# A nanobody against a Patescibacteria four-helix bundle

The starting design is a 122-residue nanobody that lies side-on against a four-helix bundle protein from the Patescibacteria group, using framework as well as loops. Every structure and binding effect described here is computed; none is measured.

Target: MGGYYKFEKLETWKRAREFLKVVYIISKDFPDDERFGLTSQMRRATLSIVLNIAEGSQRNSDKDFVRFLQISYGSLLEVVSCCYTAKDLGYLSEERFSFIYNKSHIVAKKINSLKKTLTK

Starting nanobody: QVQLVESGGGLVQAGGSLRLSCAASGSTLSNYDVGWYRQAPGKQRELVAVITSTGLTAYADSVEGRSTISSDNAKNTVYLQLSSLKPEDTAVYYCNASILVDRRRRRRAHYWGQGTQVTVSS

Folding the sequences together gives this model.
């Protein structure tokens, strides 16, 4: 059975992990000279989504948890902006951009849905 | 260098299943990232599923939960299993294999198969 930590049962956390995998797959094709630039920034922002959901789940209040979910949403927006940047620079095909963009919507919906349950 | 041949398409009733195959020659497919794409008439080609050379997989929302991409290194083949087929899955399905061939210029070689038609009837 698994799930000692509270966040392990959260659908929002599970979807964020899947999105992280997509970001790593897609950014694998970015040029090597972006290794410490766009690639690093995009991957760090995506990891921040996952980590803030986990951190927030341990907070004493739902209000605090919502604050951490807002941080995760901000990081998601950063990743989406990186995707547009990558497309503009020719690192992403339209097909691969659409793939990751659509995946980001799933995470956004899950974050928003979880926030709603915590605010009433 | 790598040559790809798709197979396994055909006419199938809605709710049915198909396994598409992408067989490679001229190179070892396990060294490539492999993607299945599809294109319906009059529509843009879309990425359906991807498997990396390290075995990570990802799926488009339209097929998640009813598709599986996998590899058989002994047969030098990548498969896409589709189930619960819908009329909107009707398309030509293409296999794409890609590999980094010039790290300094950040160039990837992309190799495409000829495609295999999937037609889902109601």
């Amino acid at each position: 059975m698994g799930g000692y930590y509270k966040f392990e049962k959260l659908e929002t956390w599970k979807r964020a992990r899947e999105f992280l995998k997509v970001v790593y797959i897609i950014s694998k094709d970015f040029p090597d000279d972006e290794r410490f630039g766009l690639t690093s920034q995009m991957r760090r922002a995506t990891l921040s989504i996952v980590l803030n959901i986990a951190e927030g789940s341990q907070r004493n209040s739902d209000k605090d948890f919502v604050r951490f979910l807002q941080i995760s949403y901000g990081s998601l927006l950063e990743v989406v902006s990186c995707c547009y940047t990558a497309k503009d620079l020719g690192y992403l095909s339209e097909e691969r951009f659409s793939f990751i963009y659509n995946k980001s919507h799933i995470v956004a919906k899950k974050i928003n849905s979880l926030k709603k349950t915590l605010t009433k | 260098q790598v040559q790809l041949v798709e197979s396994g398409g055909g006419l199938v009733q809605a709710g049915g299943s198909l396994r598409l195959s992408c067989a490679a020659s001229g190179s070892t497919l396990s060294n490539y990232d492999v993607g299945w794409y599809r294109q319906a008439p009059g529509k843009q080609r879309e990425l359906v599923a991807v498997i990396t050379s390290t075995g990570l997989t990802a799926y488009a929302d339209s097929v998640e939960g009813r598709s599986t991409i996998s590899s058989d290194n002994a047969k030098n083949t990548v498969y896409l299993q589709l189930s619960s087929l819908k009329p909107e899955d009707t398309a030509v399905y293409y296999c794409n294999a890609s590999i980094l061939v010039d790290r300094r210029r950040r160039r990837r070689a992309h190799y495409w198969g000829q495609g295999t038609q999937v037609t889902v009837s109601s």

Numbering is sequential along each chain, with no antibody scheme. CDR2 and the adjoining framework cover the target's hydrophobic I25 and F99. Around that patch, binder D33 pairs with target K28, binder R45 with target E95, and binder D61 and E64 with target K103. CDR3 reaches the target loop around P31. Each step alters the nanobody and is compared with the incumbent, the best design so far.

## The acidic loop and the hydrophobic patch

Step 1 is D33L+T52L+R108Y. Binder D33 bridges to target K28 but sits near target D29, T52 rests on target I25, and R108 forms a salt bridge with target D29. The variant is predicted to bind far worse. It has no reliable pose; removing charged partners may be the cause, but the substitutions cannot be separated.

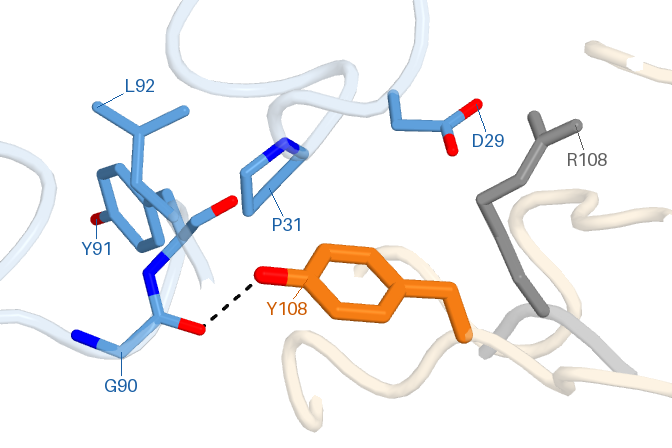
R108Y near target D29, P31 and Y91, with the old side chain gray, the new one orange and target residues blue. Dashes in these pictures mark polar contacts in a single prediction; only those that persist from model to model count as bonds in the text.

Step 2, R108E, changes only the arginine paired with target D29. It ranks far worse. The glutamate still lies against D29, so attraction has probably become repulsion, which a new contact between binder L56 and target K21 does not offset.

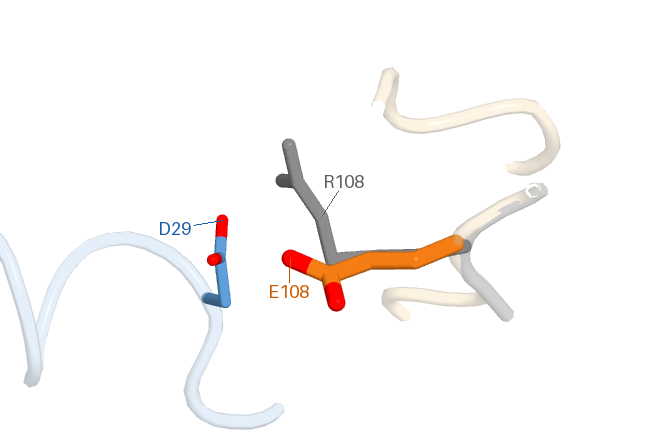
R108E beside target D29.

Step 3, A58M, enlarges a CDR2 residue resting on target F99. The result is a poorer predicted binder. Methionine reaches target V22, I25 and I26 as well as F99, so extra contact is not enough; the space may suit a small side chain.

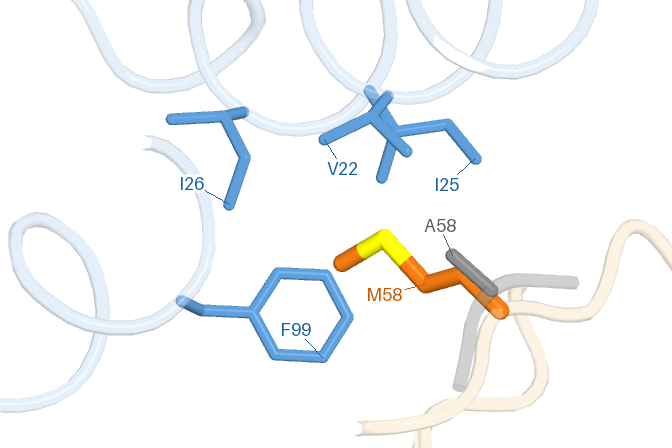
A58M among target V22, I25, I26 and F99.

Step 4 is S53T+L56V+R106G+R108S. Binder S53 hydrogen-bonds to target K28, L56 leans on target I25, R106 lies against target P31 and D32, and R108 pairs with target D29. This comes out far behind in the prediction. No dependable pose emerges, plausibly because CDR3 gives up positive charge beside an acidic loop.

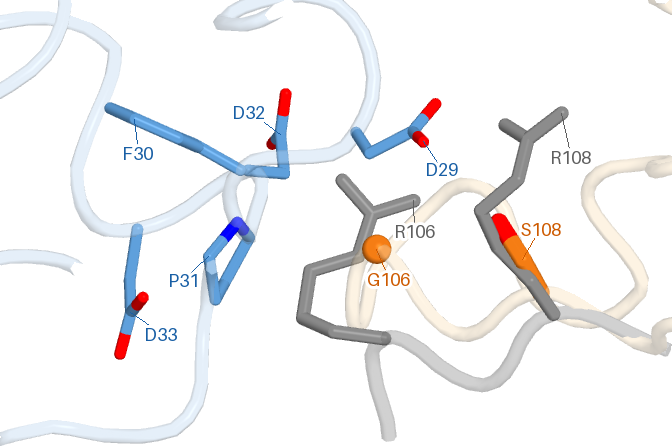
R106G+R108S laid onto the earlier pose, beside target D29 through D33.

## CDR1 and CDR2 around target K28

Step 5 is D33S+S53D+T54D. Binder D33 lies between target K28 and D29, S53 hydrogen-bonds to that lysine, and T54 has no lasting contact. The combination is predicted to bind better and becomes the incumbent. Binder D53 and D54 now form salt bridges with K28, while S33 grazes target R96. Moving the negative charge to CDR2 probably satisfies the lysine while easing repulsion from D29, though no substitution is tested alone.

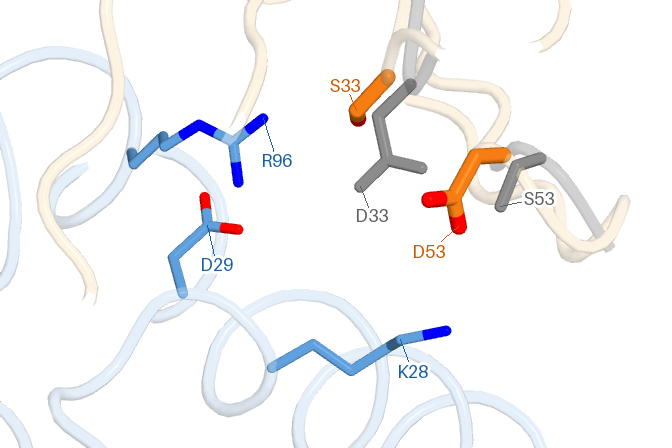
D33S+S53D with target K28, D29 and R96.

Step 6, N31I, changes a CDR1 residue that makes no steady contact with the target. Predicted binding is essentially unchanged, and the incumbent stays. Isoleucine finds no partner either, which likely explains the indifference.

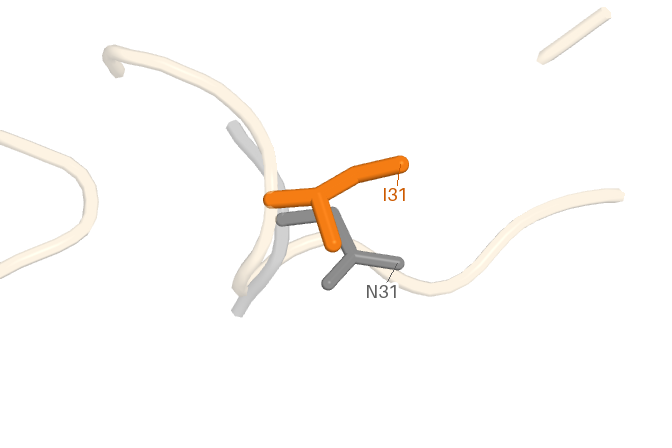
N31I, with no target residue close enough to draw.

Step 7 is V50F+D53H+L56W+R106I. Binder V50 brushes target I25 and R96, D53 pairs with target K28, L56 covers target I25, and R106 touches target P31 while now bridging to target D32. The variant is a far poorer predicted binder. The new aromatics at 50 and 56 spread across the target's helices, but H53 disengages, I106 only skims P31, and binder D61 loses its packing against target K103. Added bulk apparently cannot replace the lost salt bridges.

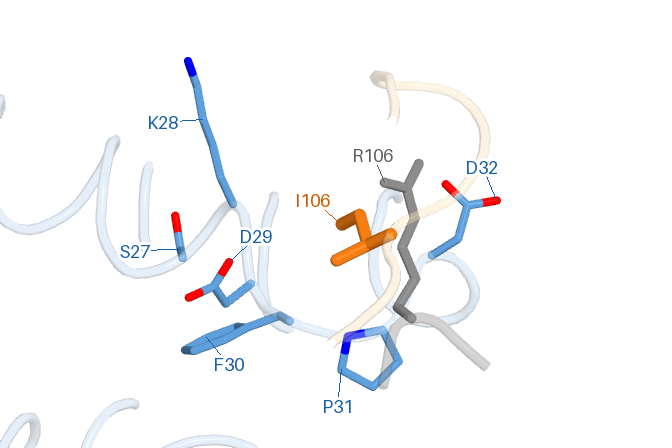
R106I beside target S27 through D32.

## The CDR3 arginines and their partners

Step 8 is R105I+R106Y+R108H. Binder R105 grazes target P31, while R106 and R108 pair with target D32 and D29, respectively. It ranks far worse. I105 contacts nothing steadily, Y106 nestles among target D29, F30, P31 and Y91 with backbone hydrogen bonds, and H108 bonds to the D29 backbone. These largely neutral contacts seem a poor exchange for charge pairing.

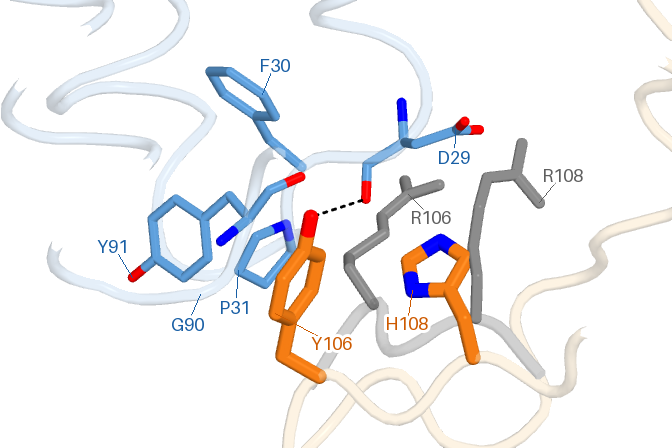
R106Y+R108H near target D29, F30, P31 and Y91, with the old binder laid onto the new pose.

Step 9 is S33D+A58S+R108Y. Binder S33 lightly touches target R96, A58 sits on target F99, and R108 bridges to target D29. Predicted binding is greatly diminished, and the pose is uncertain. Restoring an acid near D29 while removing its arginine partner is a plausible cause; a hydroxyl against F99 may contribute.

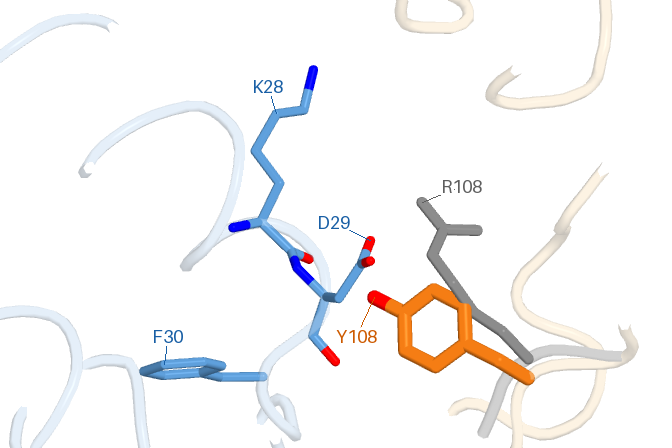
R108Y laid onto the earlier pose, near target K28, D29 and F30.

Step 10, L56V+R106I+R108H, replaces the leucine on target I25 and the arginines paired with target D32 and D29. It is predicted to bind far worse. The complex cannot be placed with confidence, as in step 4, which also shortened L56 and removed these arginines.

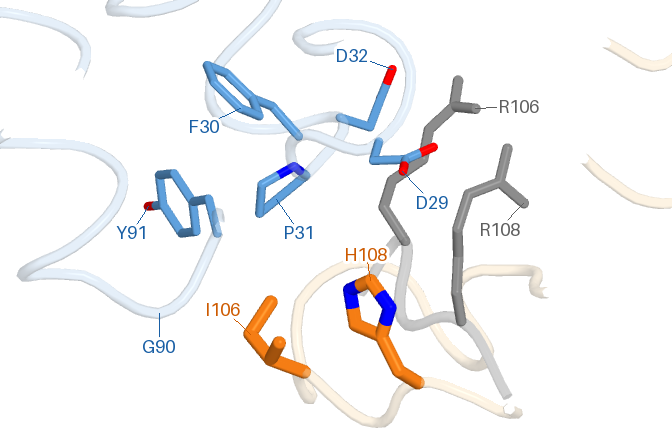
R106I+R108H laid onto the earlier pose, beside target D29 through D32.

## CDR2 along the helix, and the neighboring loops

Step 11, T57A, trims a residue whose backbone hydrogen-bonds to target K21. It comes out ahead in the prediction and is carried forward. The bond survives, as it needs no side chain. Elsewhere, binder S33 gains hydrogen bonds to target D29 and R96, L47 meets target E95, and D61 leaves target I106. A small resettling may explain the gain; the local contact does not.

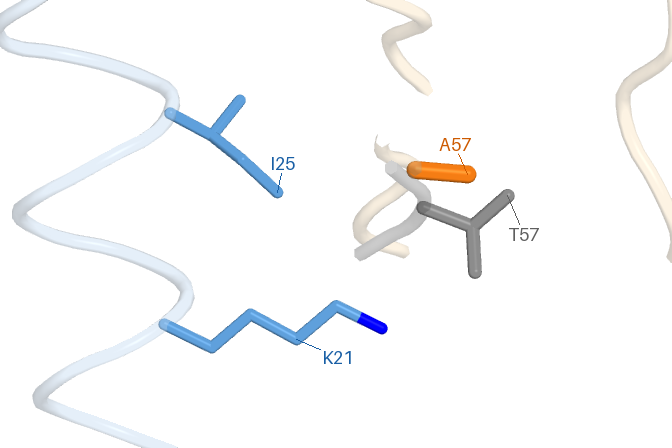
T57A near target K21 and I25.

Step 12 is D53I+L56F+R104K. Binder D53 pairs with target K28, L56 lies on target I25, and R104 just reaches the target's D33. The variant ranks far worse. F56 and K104 keep similar contacts, but I53 has no partner. Binder A58 gains target I25 as V50 loses it, and A57 drops its bond to target K21. The missing salt bridge and a shifted CDR2 are likely contributors.

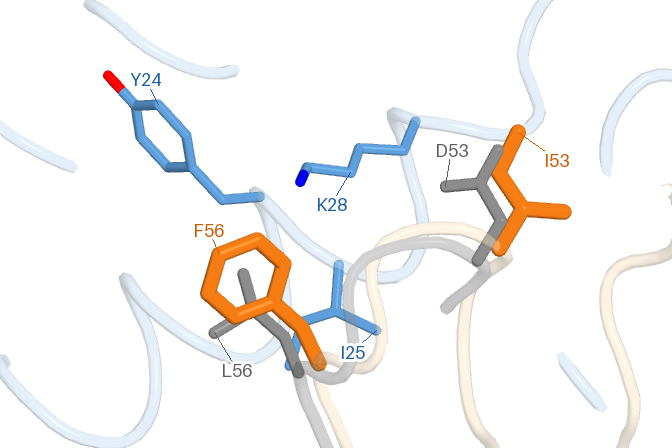
L56F+D53I with target Y24, I25 and K28.

Step 13 is S30G+N31I+A57T+S98G. Binder S30 and N31 have no stable contacts, A57 holds the backbone bond to target K21, and S98 brushes target D29. The set is predicted to boost binding and becomes the incumbent. Restored T57 keeps that bond, and the other new residues stay clear of the target. However, binder Y32 now lies against target K28 and D29, hydrogen-bonding to D29 in place of S33, while binder L47 leaves target E95 and R96. The glycines may let the loops settle differently, though neither is tested alone.

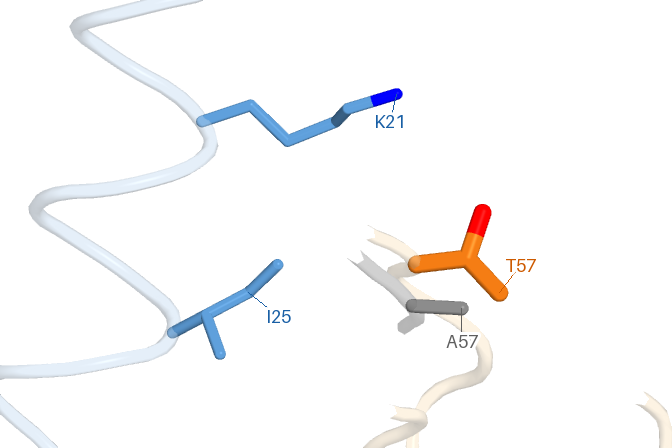
A57T near target K21 and I25.

Step 14 is L56G+Y59L+H110R. Binder L56 covers target K21 and I25, the Y59 backbone bonds to target K103, and H110 grazes target D29. This comes out behind in the prediction. L59 preserves the backbone bond, but G56 scarcely reaches I25. R110 bridges to D29 yet sits near the like-charged target R96, which loses its hydrogen bond to binder S33. Lost hydrophobic cover and repulsion may outweigh the new pairing.

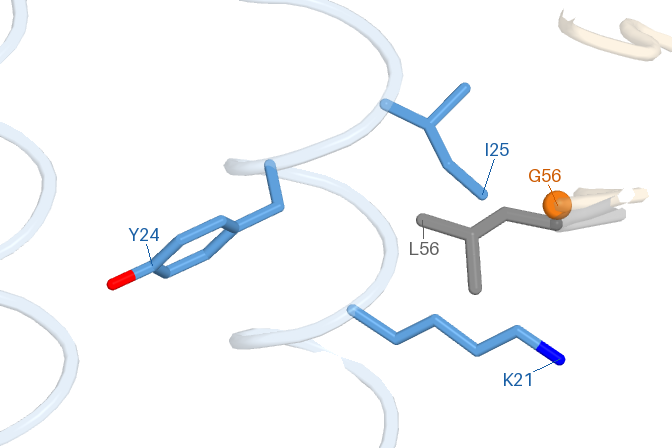
L56G beside target K21, Y24 and I25.

Step 15 is D53Y+L56Q+R108V. Binder D53 pairs with target K28, and L56 covers target K21 and I25. R108 by now lies along target D29 and F30, bonds to the K28 and F30 backbone, and bridges to target D32. The variant is a poorer predicted binder. Y53 rests on K28 without a salt bridge, Q56 keeps only I25, and V108 hardly reaches D29. Binder Y32 also disengages, though S33 regains D29. The weakened polar network probably accounts for much of the decline.

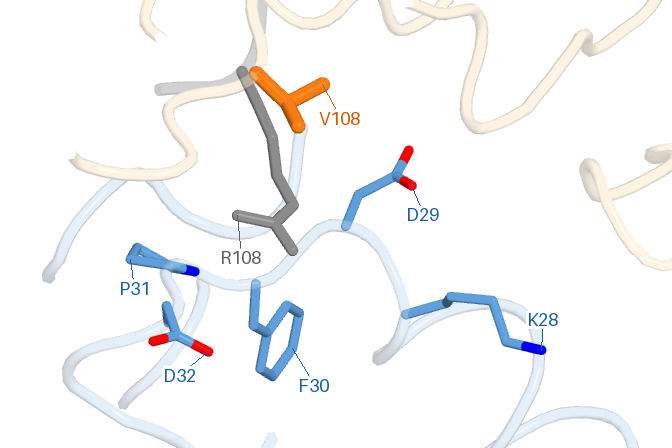
R108V beside target K28 through D32.

## The interface as a whole

The best design comes from step 13. It carries S30G+N31I+D33S+S53D+T54D+S98G and is predicted to bind far better than the start, with a confidently modelled interface.

Final nanobody: QVQLVESGGGLVQAGGSLRLSCAASGSTLGIYSVGWYRQAPGKQRELVAVITDDGLTAYADSVEGRSTISSDNAKNTVYLQLSSLKPEDTAVYYCNAGILVDRRRRRRAHYWGQGTQVTVSS

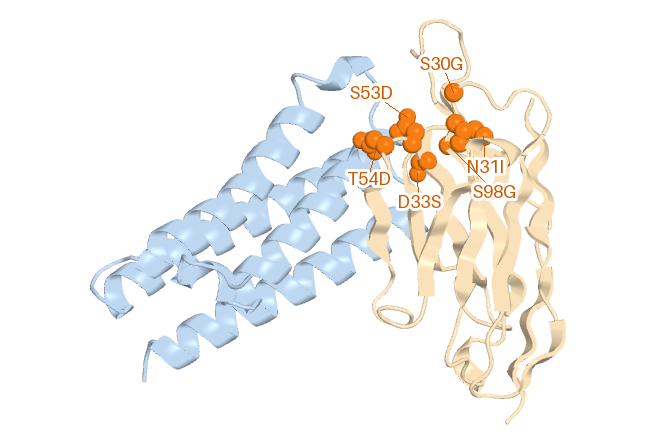
The final complex, with the target pale blue, the binder pale orange and side chains that differ from the start as orange spheres.

The predictions favor a closely fitted hydrophobic center ringed by matched charges. Binder V50, T52 and L56 cover target I25, while L47, a small A58 and A60 meet target F99. Binder positions 57 and 59 hydrogen-bond through their backbones, and 57 accepts alanine or threonine.

At the rim, the favored arrangement puts binder acids at 53 and 54 for target K28 and at 61 for target K103, with R45 facing target E95. Binder Y32 engages target K28 and D29, and S33 and Y37 hydrogen-bond to target R96. Arginine at 108 suits the target's acidic D29–D32 loop: every variant replacing it ranks worse, although only glutamate is tested alone. The case for keeping R106 and L56 rests on combined substitutions. The predictions argue against acids near target D29, extra bulk at 58, and trading salt bridges for more hydrophobic contact.